The target is the PRC barrel domain of the ribosome maturation factor RimM from Pelobacter propionicus. Its binding site spans several strands and loops, mixing hydrophobic and charged side chains.

Target sequence: EDEYYWCDLIGLEVATVEGMALGVLEEIFKAGSSDIYVVRGAGREYLIPAIADVIHSVDLEMGRMLITPLEGL

Starting nanobody: QVQLVESGGGLVQAGGSLRLSCAASGRTFSLALMGWFRRAPGKEREFVATIDLSDGSTFYTDSVKGRFTISRDHAKNTVSLQMNSLRPEDTAVYYCAAAVRLGSSPYVYEIRYWGQGTRVTVSA

The two are predicted to dock like this:
């Protein structure tokens, strides 16, 4: 069970495992059973559910979050 | 390609109610979520509520749970936010937003369309 304080996640650089940069995690809100990460970068804004099928890894020392690839981009 | 037009903002006393509406026009078949964000004076834009356009499931930020209700009407091109028990801290410009799905499953969403905003002022 992965538990992180929200203050530790705000500011992480978010990318897909393939290396596609999405931006910076700027806001978190709770939606039903899961948290939603708001990631902003390059004029885009993504809503990323914090579930195991989407979140590949979180590296607080390097300040990075990797997520599953985004099809359709 | 999609245009979002908000309405229903205004001035109301604390404890009162307002109903915001957002009409989507254009190529709306690609939309997966619609929702509301707000920006209070001197603050960053924050999430308020969303509704999934396929199954109707709703999500709310904690500070509005139990007071605000997001819904869609029969046309599915209009989304409303019923705001009850309003407080002065709800004062903000409210923006309608619409997002598309990215990926096949599970879904990540990209917000692609924003309205111009409707002002809500809640006086003490």
């Amino acid at each position: 069970e992965d538990e992180y304080y929200w203050c530790d996640l705000i500011g992480l650089e978010v990318a897909t495992v393939e290396g596609m940069a999405l931006g910076v995690l700027e806001e978190i809100f709770k939606a039903g059973s899961s948290d939603i990460y708001v990631v902003r970068g390059a004029g885009r804004e993504y809503l990323i559910p914090a579930i195991a099928d989407v979140i590949h890894s979180v590296d607080l020392e390097m300040g990075r979050m990797l997520i599953t690839p985004l099809e359709g981009l | 390609q999609v245009q979002l037009v908000e309405s229903g903002g205004g001035l109301v006393q604390a404890g009162g109610s307002l109903r915001l509406s957002c009409a989507a026009s254009g190529r709306t078949f690609s939309l997966a979520l619609m929702g509301w964000f707000r920006r209070a004076p001197g603050k960053e834009r924050e999430f308020v509520a969303t509704i999934d356009l396929s199954d109707g499931s709703t999500f709310y930020t904690d500070s509005v749970k139990g007071r605000f209700t997001i819904s869609r009407d029969h046309a599915k091109n209009t989304v409303s936010l019923q705001m009850n028990s309003l407080r002065p801290e709800d004062t903000a410009v409210y923006y309608c937003a619409a997002a598309v799905r990215l990926g096949s499953s599970p879904y990540v969403y990209e917000i692609r369309y924003w309205g111009q905003g409707t002002r809500v002022t809640v006086s003490a």

Numbering is sequential along each chain and follows no antibody scheme. At the start, CDR3 residues Y109 and I111 form backbone hydrogen bonds with target strand residues L47 and E45. The nanobody's framework adds F47 against target F29, and R45 in a salt bridge with target E45.

Each step mutates the reference, the best nanobody so far. All structures and outcomes here are computed predictions of the interface, with nothing measured.

The first step, P106Y in CDR3, leaves computed binding about the same. The proline has no lasting target contact, whereas the tyrosine rests against target E71. Nearby, binder Y107 takes over from V108 in touching target L70. New contacts need not add up to a gain, and the starting design remains the reference.

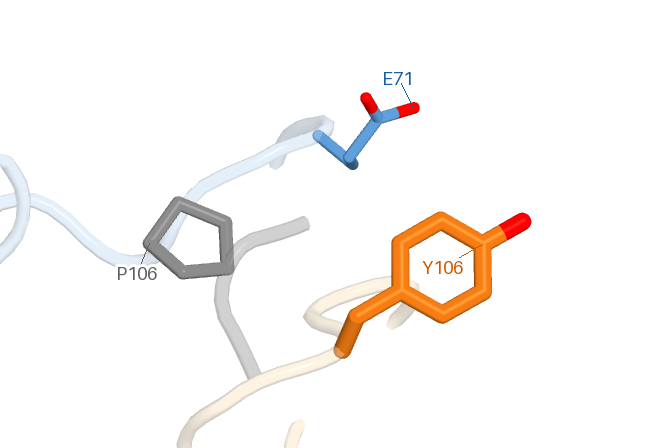
P106Y, with the old binder overlaid on the new pose, the old side chain in gray, the new one in orange and target E71 in blue. In every panel, a dashed line is a polar contact in that particular model; the text follows the consensus of the predictions, so the two can differ.

With S104R, Y109F and E110K together in CDR3, predicted affinity falls sharply. In the reference, S104 hydrogen-bonds to target E71, Y109 lies against target L47, and E110 forms a salt bridge with target R44. The mutant cannot be placed reliably, so its contacts are unknown. A lysine facing an arginine could cause repulsion, but this step cannot separate the three mutations. None is kept.

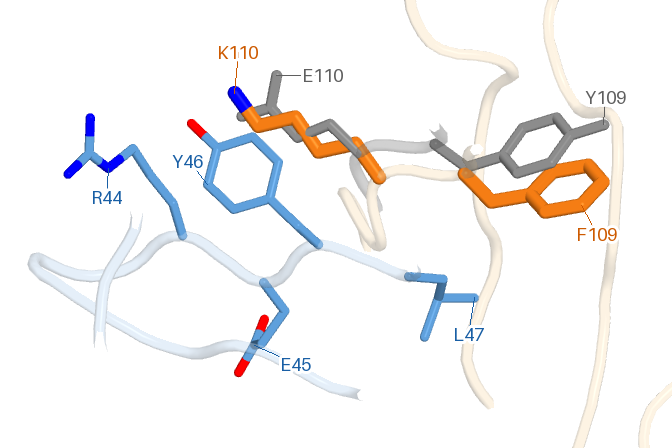
E110K and Y109F beside target R44, E45, Y46 and L47.

Another CDR3 combination, Y107V, Y109M and I111H, comes out roughly level in the prediction. V107 meets target P49, which the tyrosine only grazed, and target L70, while M109 adds target I36. H111 keeps the backbone bond but loses the isoleucine's packing against target E45 and L47. The pose shifts, and binder R45 loses its salt bridge. Gains and losses may cancel, and the reference is unchanged.

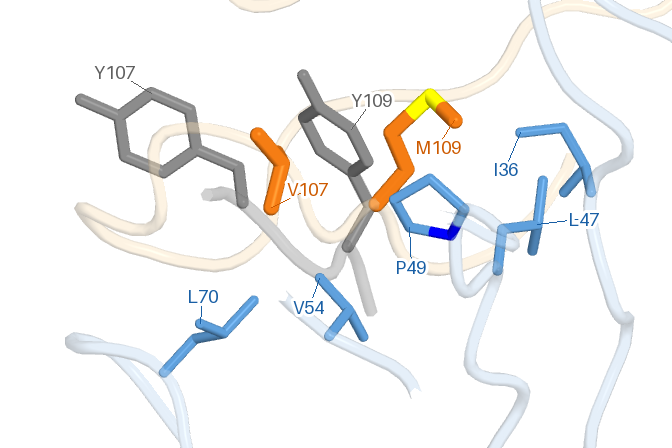
Y109M and Y107V with target I36, L47, P49, V54 and L70.

The CDR3 mutant P106G is predicted to bind better and becomes the reference. Neither residue holds a steady contact with the target. The only additions bring binder E44 and E46 near target E26 and E27, pairing like charges, so the contacts do not explain the gain.

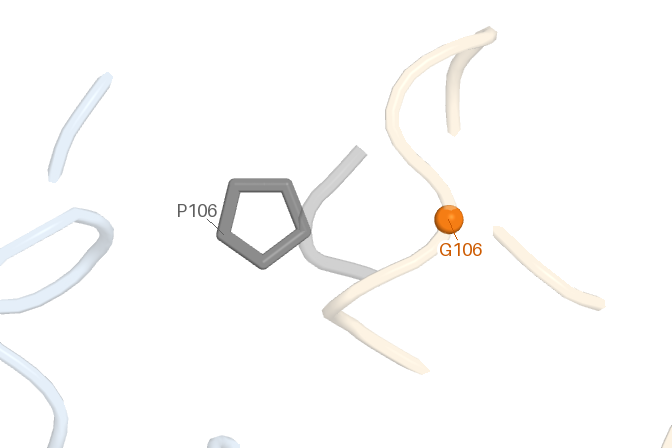
P106G, with the old binder overlaid on the new pose and no target residue near enough to draw.

Next comes G103L, also in CDR3, and computed binding goes up. The glycine made a backbone hydrogen bond with target E71. That bond passes to binder L102, while the new leucine lies against target T68 and binder V108 reaches target V54. The loop seems to gain packing without sacrificing its backbone attachment. G103L is carried forward.

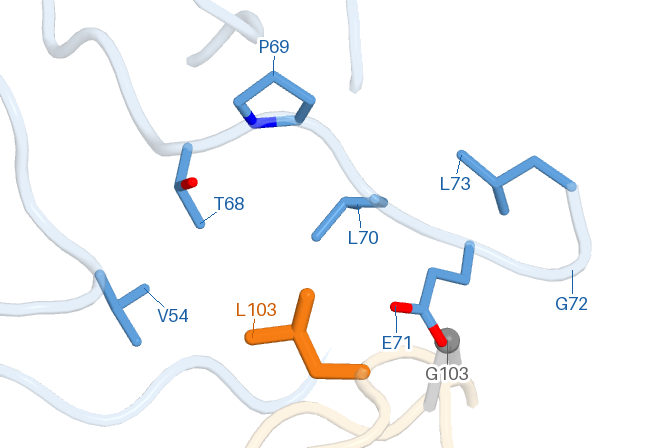
G103L with target V54 and the stretch from T68 to L73.

Y109L, further along CDR3, makes the modelled interaction much weaker. Like the tyrosine, the leucine touches target L47 and bonds to its backbone. The losses lie elsewhere: binder L102 and S104 give up hydrogen bonds to target E71, and binder V108 leaves target V54. In this setting, the smaller side chain may unsettle the rest of the loop. The reference keeps its tyrosine.

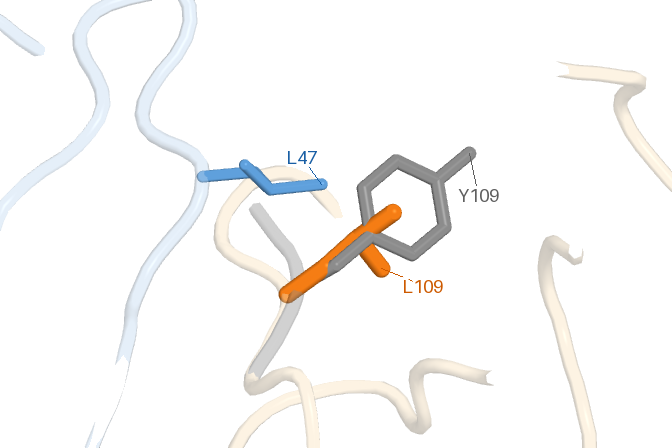
Y109L next to target L47.

When CDR3 receives E110G, the design comes out far behind in the prediction and is set aside. The glutamate paired with target R44 and lay against target Y46. No dependable pose emerges for the mutant, but glycine has no side chain for either job, and it may also loosen the segment that follows the target strand.

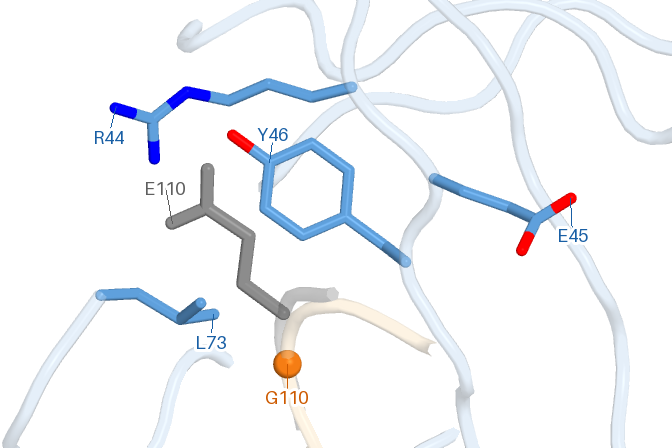
E110G with target R44, E45, Y46 and L73.

In CDR2, F59Q is predicted to bind far worse. The phenylalanine covered target A31, and with glutamine the nanobody's placement becomes uncertain. Glutamine may give up that packing while offering nothing suitable in return, though there are no reliable contacts to confirm this. The mutation is dropped.

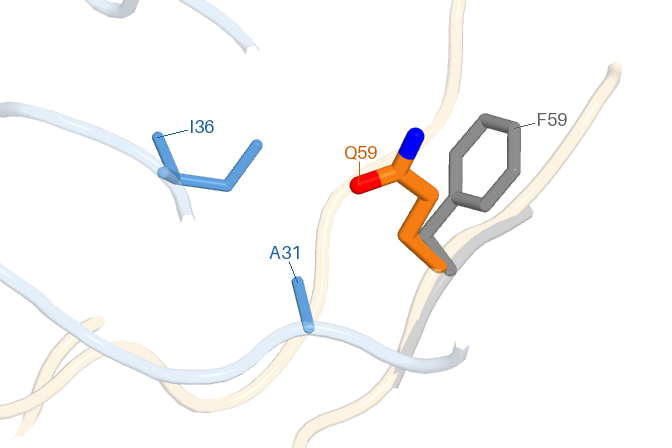
F59Q near target A31 and I36, with the old binder overlaid on the new pose.

Back in CDR3, I111Y sends computed binding steeply down. The isoleucine fitted against target E45 and L47 while its backbone bonded to that same E45. The tyrosine variant yields no trustworthy pose, perhaps because its long ring is too bulky at this point on the strand. Isoleucine stays.

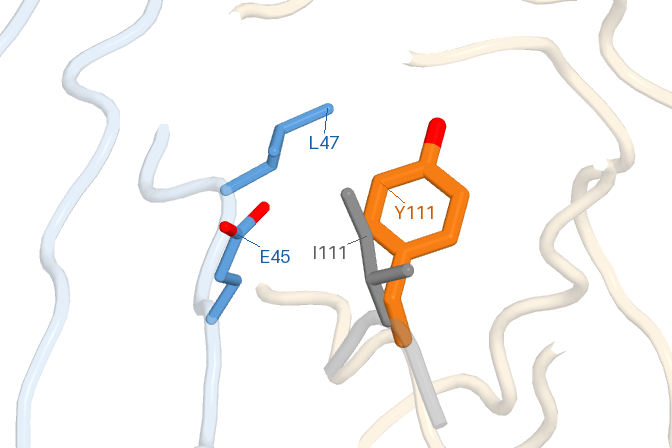
I111Y beside target E45 and L47.

Predicted affinity falls with the CDR3 mutation L102F. The leucine touched target Y46 and L73 and made a backbone bond with target E71. Phenylalanine reaches a broader, mostly hydrophobic target patch of T16, M20, L22, Y46 and P69. However, the backbone bond disappears, and binder V108 loses target V54 and L70. Fitting the ring into this version of the loop seems to cost more than it returns, and the reference stands.

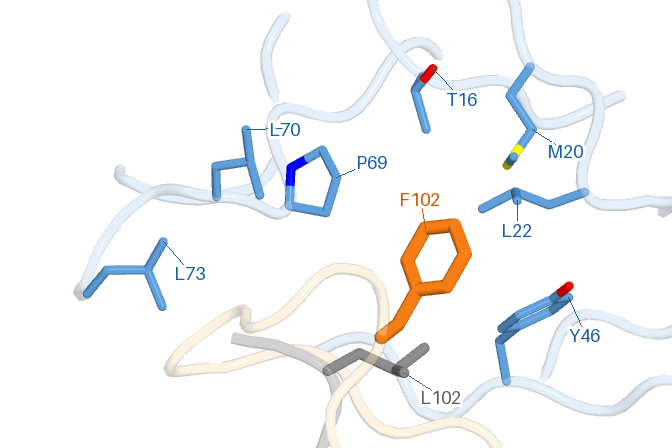
L102F among target T16, M20, L22, Y46, P69, L70 and L73.

Combining F59S in CDR2 with L102F and Y109L in CDR3 makes the modelled interaction stronger. S59 retains the contact with target A31, adds target F29 and hydrogen-bonds to the backbone of target K30, a role suited to a small hydroxyl side chain. F102 again reaches the hydrophobic patch. L109 keeps only its backbone bond to target L47, and binder V108 moves onto target I48 and P69.

All three mutations enter the reference, although L102F and Y109L each lost ground alone. They may accommodate each other, or the serine may compensate for them. Without F59S on its own, the credit cannot be assigned.

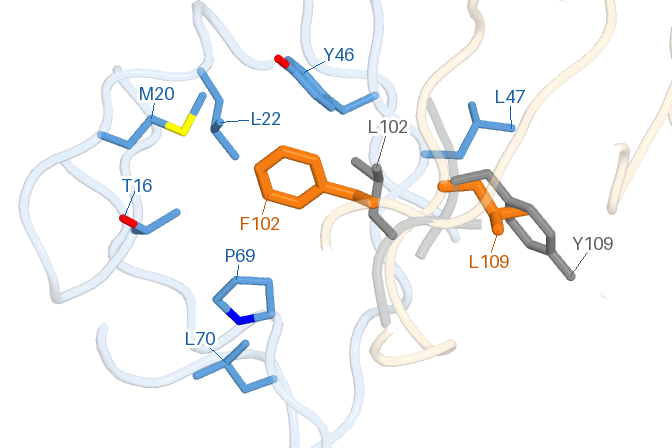
L102F and Y109L with target residues including M20, L22, Y46, L47 and P69.

E110V in CDR3 comes out behind in the prediction and is not kept. Valine still touches target R44 and Y46 but cannot form the glutamate's salt bridge, and neighbouring I111 loses its packing against target L47. Together with the glycine and lysine variants, this suggests that the negative charge matters beyond simply filling the space.

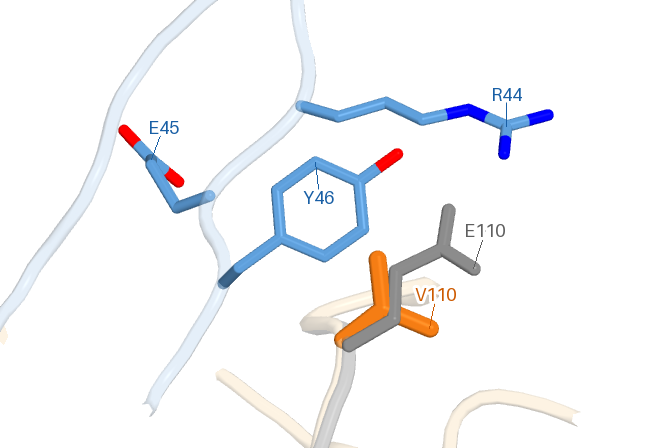
E110V facing target R44, E45 and Y46.

With G106P, which restores the original CDR3 proline, predicted affinity rises. The glycine had no stable contact and the proline only brushes target P69, but binder S105 now settles against that residue. Since the opposite swap helped earlier, the value of a rigid residue here probably depends on the surrounding sequence. The proline joins the reference.

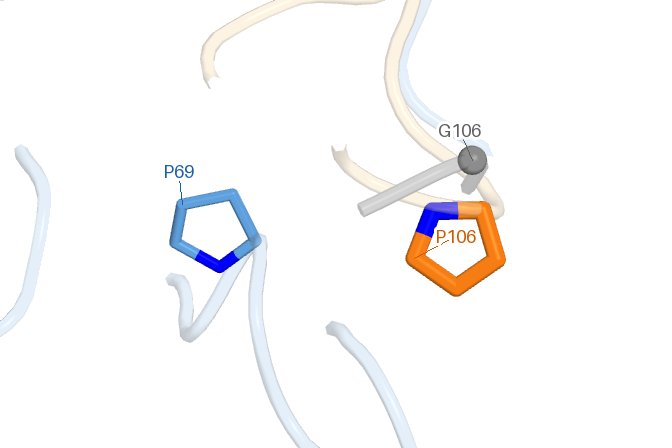
G106P near target P69.

The modelled interaction gets much weaker with V108M in CDR3. Methionine keeps the valine's contacts with target I48 and P69 and adds target V54, but binder F102 loses target M20 and P69. The longer side chain may push the ring off part of its patch. Valine is retained.

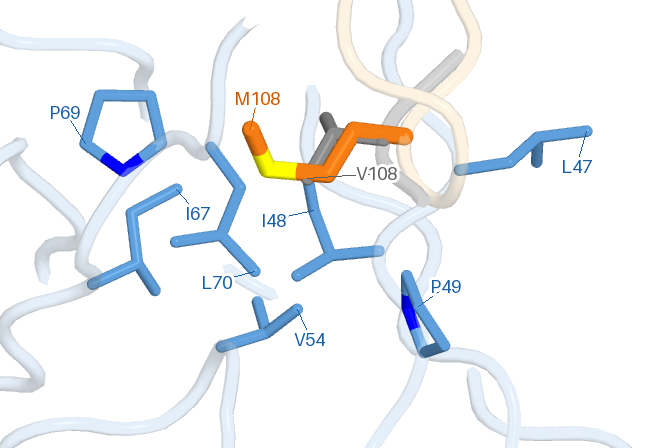
V108M among target L47, I48, P49, V54, I67, P69 and L70.

The best design overall is the reference left by G106P: QVQLVESGGGLVQAGGSLRLSCAASGRTFSLALMGWFRRAPGKEREFVATIDLSDGSTSYTDSVKGRFTISRDHAKNTVSLQMNSLRPEDTAVYYCAAAVRFLSSPYVLEIRYWGQGTRVTVSA

It differs from the start by F59S, L102F, G103L and Y109L. It is predicted to bind far better than the starting nanobody, and its interface is modelled with confidence.

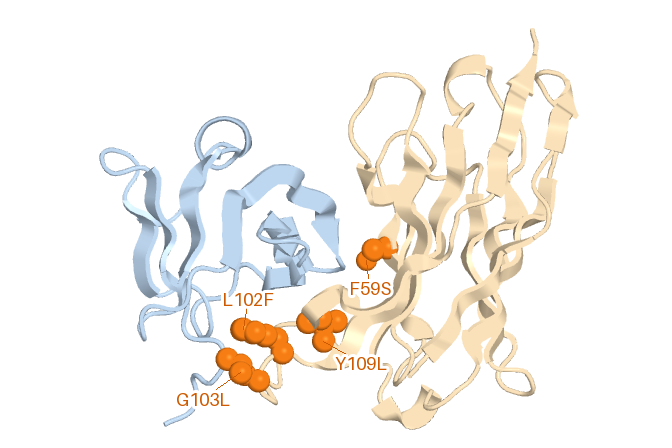
The whole final complex, with the target pale blue, the binder pale orange and side chains that differ from the start as orange spheres.

For this target, the predictions favor a CDR3 whose backbone at 109 and 111 pairs with target L47 and E45. Between those bonds, they favor glutamate at 110, facing target R44. Compact, branched side chains suit binder positions 108 and 111, while leucine helps at 103. Phenylalanine at 102 covers target M20, L22, Y46 and P69, but is favored only in the company of binder S59 and L109. In that setting, proline is preferred to glycine at 106.

Around this core, the final model places binder F47 and S59 against target F29 and pairs binder R45 with target E45. Binder Y107 lies across target P49, I51 and V54 and hydrogen-bonds to target D53, though no step isolates its contribution.

The predictions argue against removing the charge at binder position 110, and against methionine at 108, tyrosine at 111 or glutamine at 59. They favor judging each mutation by its effect on the whole interface, because extra contacts at one residue can come at the expense of others.